The target, a winged helix-turn-helix transcriptional regulator from Actinomycetota: MATRTRTTPADRARQIAPVLKALSDENRLMILLAVADQESTVTELVATTGLGQTLVSHHLKSLRENGLVIATPVGRSNVYALCCDAVAEPIALLSTLAGTTNCPTD

The starting binder, a nanobody numbered sequentially along its chain: QVQLQESGGGLVQPGGSLRLSCAASGFTLSYYSMSWVRQAPGEGREWVSYINFLSGRTYYADSVKGRFTIARDNVKNTLYLLMDSLKSDDTAVYYCARERSSLRRNLQGGNFSVWGQGTQVTVSS

Backbone model:
């Protein structure tokens, strides 16, 4: 029954920072957004993103290692999909930050 | 304490309509793809409908296409299933479920991270 009874800023940062780093690459984010909308094979992602197959596979490996995508075998191919649980906490954090202040302009 | 609570089930005659509600607490509904799943007596669970969290794209099982509509209200943090033209074959316990992923095919089961308690729908003449 024991669960964490509080979450410190350090604990939250340790849990979320790797996900944010994984999302910070433009090509990797484009791939993630594509699979978030529709499950996709590597071949489909190559067509959707315009990136080469090796680069798509490289980014999918990174996303999978960070828990952001899952791969499911279908026939001879893997179908990739977003892991919604992995994105929800970063979204919640960013949403709280976005609603709290106005930034000055230059 | 993440929870889903269904309501709106009941007894209805063939051709009738019902609206099921699924209130989410402890999490923001719109951050997750969501599904309705049903289980008829003595049978396994059957996926009914899905809505994608990002695009809002909806999908339906062939058995309910054109009759059921999945919708969500992000302000009320509530998922809905609008059921029209109900048939006796629609009799089941209906569950809302939070998806683990954007994968629509439920090939292995366990693709859901949170389940509701269910609401009974009975279509009887």

The site on the target combines helical residues, including Val35 to Asp37, Cys84, Asp85, Ala88 and Ile91, with strand residues such as Ile70, Ala81 and Leu82, and the loop residues Gln38, Glu39 and Cys83. All structures and outcomes here are computed, and nothing is measured. Mutations are always in the binder, and each variant is compared with the best design so far, the reference. That is initially the starting nanobody, which cannot be placed reliably on the target.

What happens with Phe53Leu, in CDR2? Predicted affinity is higher, and this variant becomes the reference. The binder now takes up a defined position, with its Leu53 against the target's Leu82. A smaller, nonaromatic side chain may fit this hydrophobic spot more easily.

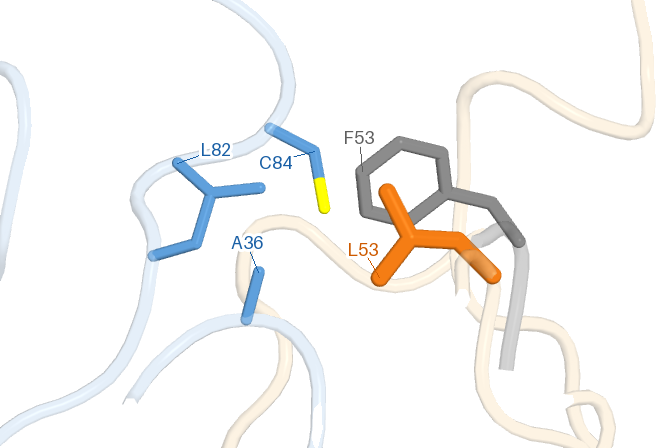
Phe53Leu, with the old side chain gray, the new one orange, and target residues Ala36, Leu82 and Cys84 blue. Dashes in these pictures mark polar contacts in a single prediction; the text counts only contacts that most of the models share.

How does Ser101Phe + Phe112Tyr fare in CDR3? Its predicted affinity is much lower. In the reference, Ser101 touches target Ile70 and Phe112 has no lasting partner; the variant has no dependable placement at all. This pair alone cannot tell us which mutation is responsible.

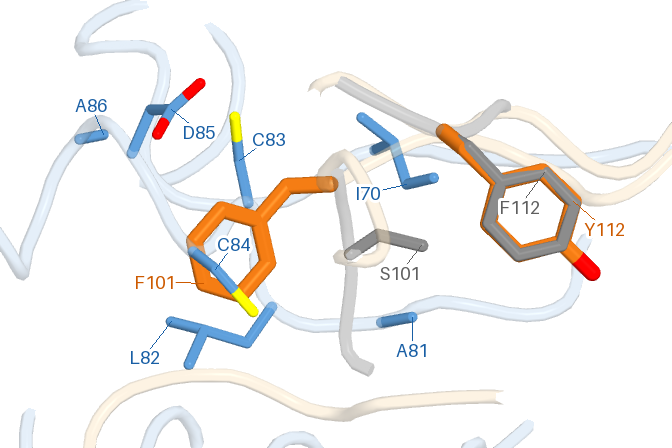
Ser101Phe + Phe112Tyr laid onto the earlier pose, with target Ile70 and Ala81 to Ala86.

What about Glu99Ala + Phe112Tyr, also in CDR3? Predicted affinity is about the same, so the reference stays. Either side chain at 99 only grazes target Cys84, and neither ring at 112 engages the target steadily. The binder's Arg105 leaves target Val79 with no evident net cost.

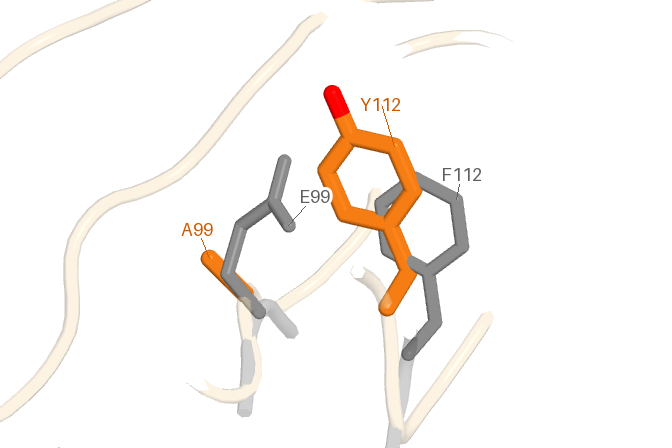
Glu99Ala + Phe112Tyr, with no target residue close enough to draw.

And Ser101Phe on its own? It gives much lower predicted affinity. Replacing the serine beside target Ile70 is enough to leave the binder without a reliable position. The ring seems hard to accommodate, at least with the rest of the loop as it stands.

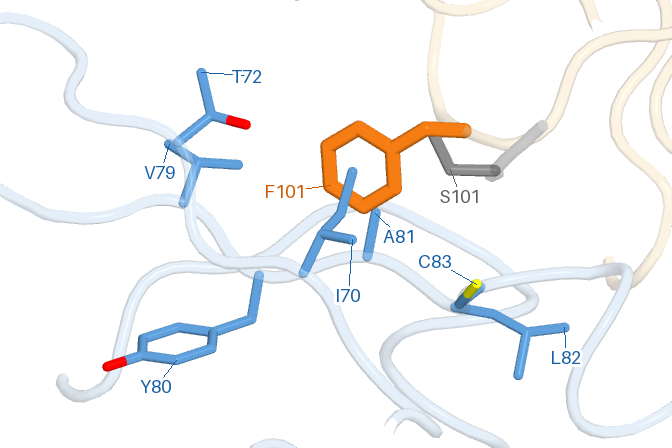
Ser101Phe laid onto the earlier pose, near target Ile70, Thr72 and Val79 to Cys83.

What do you expect from Ser101Phe + Asn106Pro? Again, predicted affinity is much lower. The binder's Asn106, in CDR3, has no stable target contact to lose. Proline restricts a loop's backbone, but with it the Phe101 binder still finds no convincing placement.

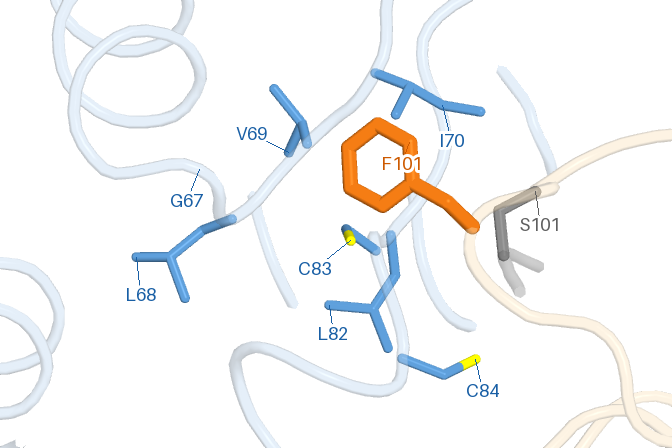
Ser101Phe from this variant laid onto the earlier pose, near target Ile70, Leu82, Cys83 and Cys84.

How about Glu99Ala + Ser101Phe? Predicted affinity is higher, and both mutations enter the reference. Phe101 keeps the contact with target Ile70 and reaches Cys83 too, although the binder's Arg104 and Arg105 lose backbone hydrogen bonds to target Glu39, and Arg105 stops packing there.

The same ring is thus unfavorable with Glu99 and welcome with Ala99. The contacts do not explain why, since position 99 only brushes target Cys84 either way. Perhaps alanine lets the loop settle around the ring.

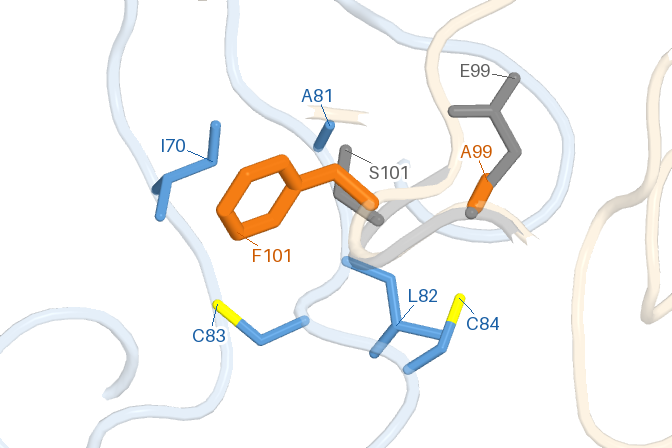
Glu99Ala + Ser101Phe, with target Ile70 and Ala81 to Cys84.

Further along CDR3, what does Leu107Asn + Gln108Ser do? It leaves predicted affinity essentially unchanged and is not kept. Neither position holds on to the target before or after, which may be why smaller polar residues matter little.

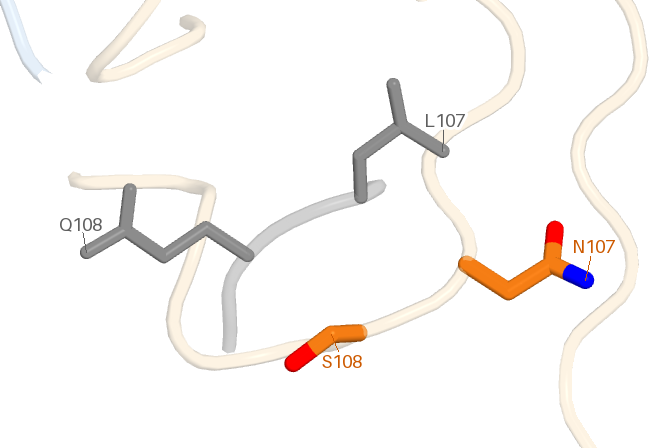
Leu107Asn + Gln108Ser, with the old binder laid onto the new pose and no target residue in range.

What follows from Leu53Ile + Leu107Asn? Predicted affinity is lower. Ile53 still meets target Leu82 and position 107 remains uninvolved, but the binder's Ser102 loses its side-chain hydrogen bond to the Leu82 backbone. Isoleucine branches closer to the main chain and might shift the fit, though its effect is not isolated.

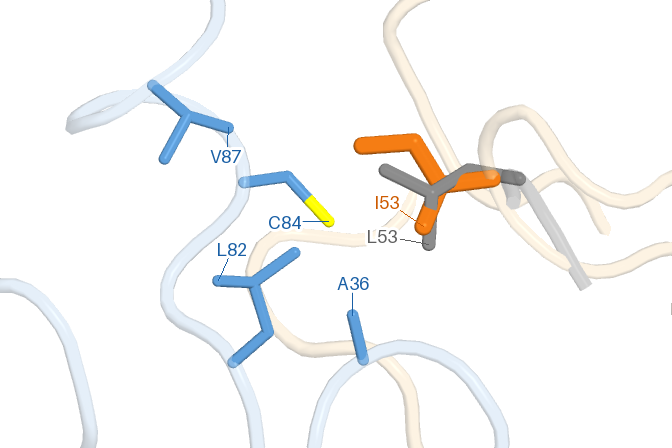
Leu53Ile, with target Ala36, Leu82, Cys84 and Val87.

What if CDR3 takes Gln108Ile? There is no real change in predicted affinity, and the reference stands. Neither the polar glutamine nor the hydrophobic isoleucine finds a steady partner on the target.

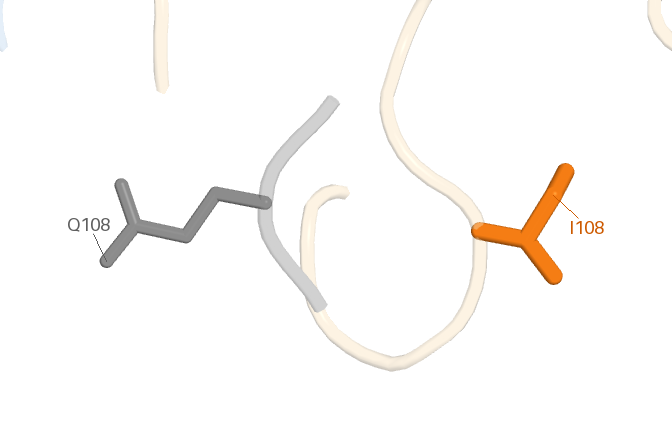
Gln108Ile, with the old binder laid onto the new pose and no target residue near enough to show.

How does Phe101Met compare? Its predicted affinity is lower. Methionine retains the contact with target Ile70 but misses Cys83. Both side chains are hydrophobic, so with Ala99 in place, the ring's advantage probably lies in its broad, flat shape.

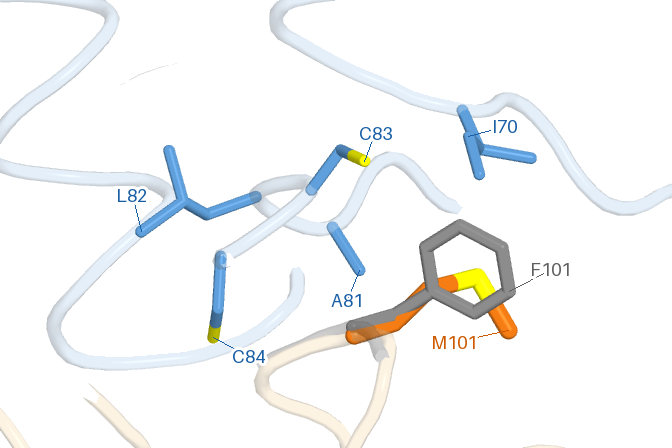
Phe101Met, with target Ile70 and Ala81 to Cys84.

Back in CDR2, what does Leu53Tyr bring? Lower predicted affinity. Tyrosine touches target Ala36 as well as Leu82, yet the binder's Ser102 side chain loses its hydrogen bond to the Leu82 backbone. As with the original phenylalanine, a ring here may be too bulky for the surrounding interface.

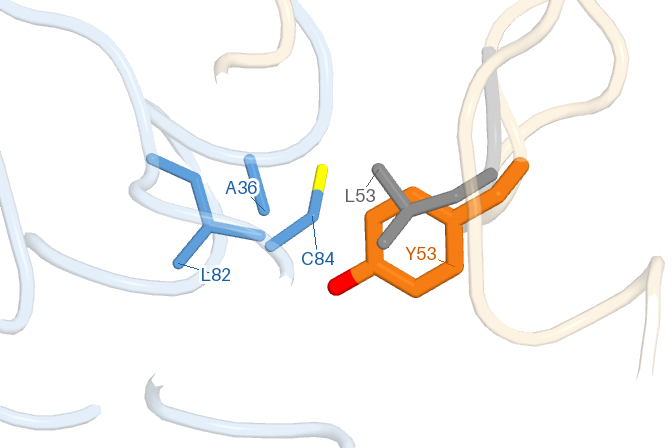
Leu53Tyr, with target Ala36, Leu82 and Cys84.

What would you guess for Leu54Trp + Arg100Phe? Predicted affinity is far lower. In the reference, Leu54 of CDR2 rests on target Leu33 and Asp37, while Arg100 of CDR3 bonds backbone to backbone with target Cys84. The variant cannot be positioned with confidence, and either aromatic residue could be the cause.

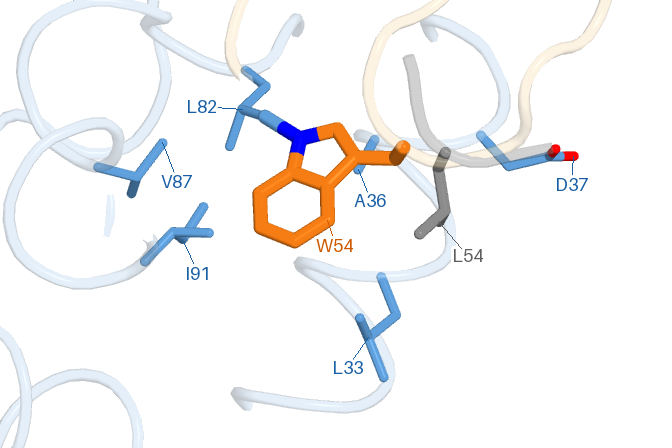
Leu54Trp, with target Leu33, Ala36, Asp37, Leu82, Val87 and Ile91.

What is the effect of Ser33Thr + Ser55Thr, which adds a methyl group in each of CDR1 and CDR2? Predicted affinity comes out lower. Position 33 still skims target Cys84, and Thr55 keeps the hydrogen bond to target Asp37 while adding packing against it. The binder's Arg104 regains its backbone bond to target Glu39, but its Ser102 loses the side-chain bond to target Leu82, a loss that may outweigh the gains.

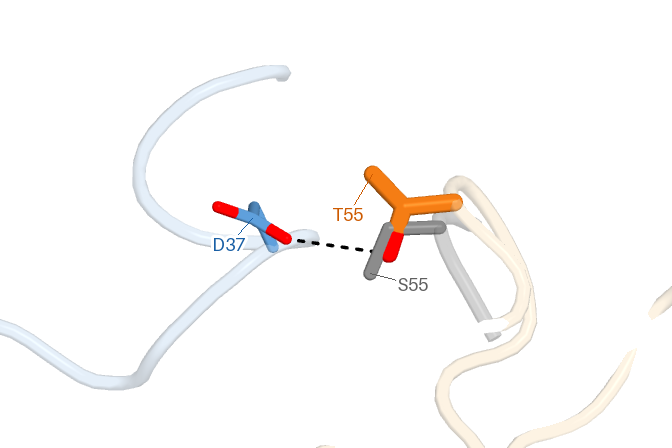
Ser55Thr beside target Asp37.

What happens when Tyr31Phe removes a hydroxyl from CDR1? Predicted affinity holds about level, and the mutation is not carried forward. The ring still lies against target Ala88 and Ile91, though no longer Ala92, suggesting that the hydroxyl contributes little.

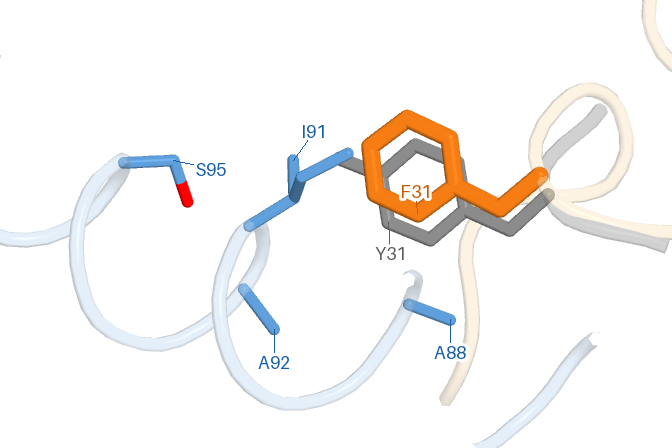
Tyr31Phe, with target Ala88, Ile91, Ala92 and Ser95.

Where does Ser33Thr + Phe101Asp land? It is lower in predicted affinity. Thr33 loses the faint contact with target Cys84, and Asp101 touches target Ile70 without reaching Cys83. Elsewhere in the binder, Tyr32 stops packing on target Asp85, Leu103 leaves target Glu39, and Ser102 loses its side-chain bond to target Leu82, although Arg104 gains a backbone bond to Glu39. A carboxylate plausibly suits the nonpolar patch poorly, but the threonine may share the blame.

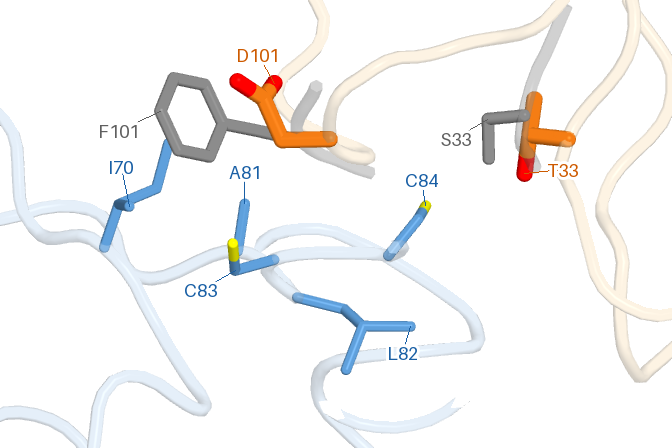
Ser33Thr + Phe101Asp, with target Ile70 and Ala81 to Cys84.

What about Tyr32Lys, in CDR1? Predicted affinity is far lower. Tyr32 lies against target Cys84, Asp85 and Ala88 and hydrogen bonds to Asp85; with lysine, no reliable complex emerges. A positive charge near an aspartate apparently cannot replace a ring that both covers the surface and positions a hydroxyl.

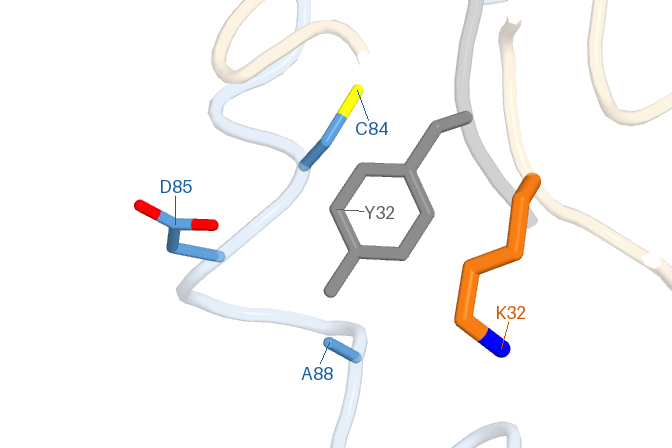
Tyr32Lys, with target Cys84, Asp85 and Ala88.

How does Ser102Asn + Gln108Leu fare in CDR3? Predicted affinity is higher, making this the new reference. Like serine, Asn102 bonds to the backbone of target Leu82 through both its main chain and its side chain, but its longer amide also reaches the backbones of target Val35 and Ala36. The binder's Arg104 recovers its backbone bond to target Glu39, while its Asn52 stops packing on target Asp37. Position 108 still has no steady contact, so asparagine is the likelier contributor, though it is never tested alone.

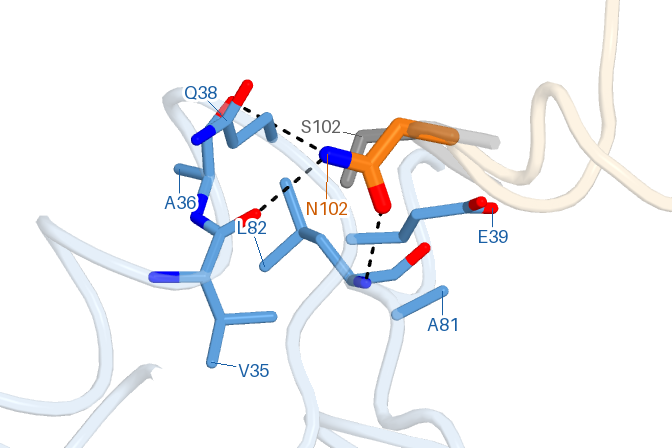
Ser102Asn, with target Val35, Ala36, Gln38, Glu39, Ala81 and Leu82.

The best design overall carries Phe53Leu + Glu99Ala + Ser101Phe + Ser102Asn + Gln108Leu: QVQLQESGGGLVQPGGSLRLSCAASGFTLSYYSMSWVRQAPGEGREWVSYINLLSGRTYYADSVKGRFTIARDNVKNTLYLLMDSLKSDDTAVYYCARARFNLRRNLLGGNFSVWGQGTQVTVSS

Its predicted affinity is much higher than the starting nanobody's, and its interface is modelled with moderate confidence.

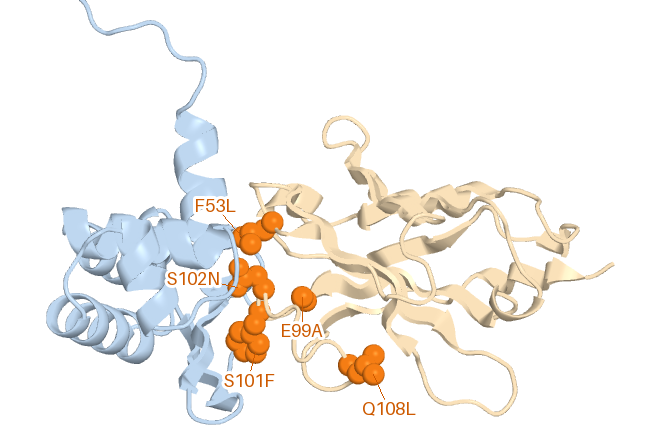
The final complex, with the target pale blue, the binder pale orange and side chains that differ from the start as orange spheres.

So what does this target want from a binder? The predictions favor hydrophobic side chains of particular shapes: leucine at 53 against target Leu82, and phenylalanine at 101 across target Ile70 and Cys83, provided alanine occupies 99. In CDR1, they favor Tyr32 against target Asp85 and accept either tyrosine or phenylalanine at 31. They also appear to favor hydrogen bonds to the target's backbone, supplied by the binder's Asn102 and the main chain of Arg100.

Around this center, the modelled binder forms salt bridges from Arg57 to target Asp37, from Arg98 to target Asp85, and from Arg104 and Arg105 to target Glu39, though no variant mutates these arginines. Binder position 108 seems permissive. The predictions argue against aromatic rings at 53, lysine at 32, methionine at 101 and Phe101 alongside Glu99, and they suggest caution over any mutation that adds a local contact while pulling the side chain at 102 off the target's backbone.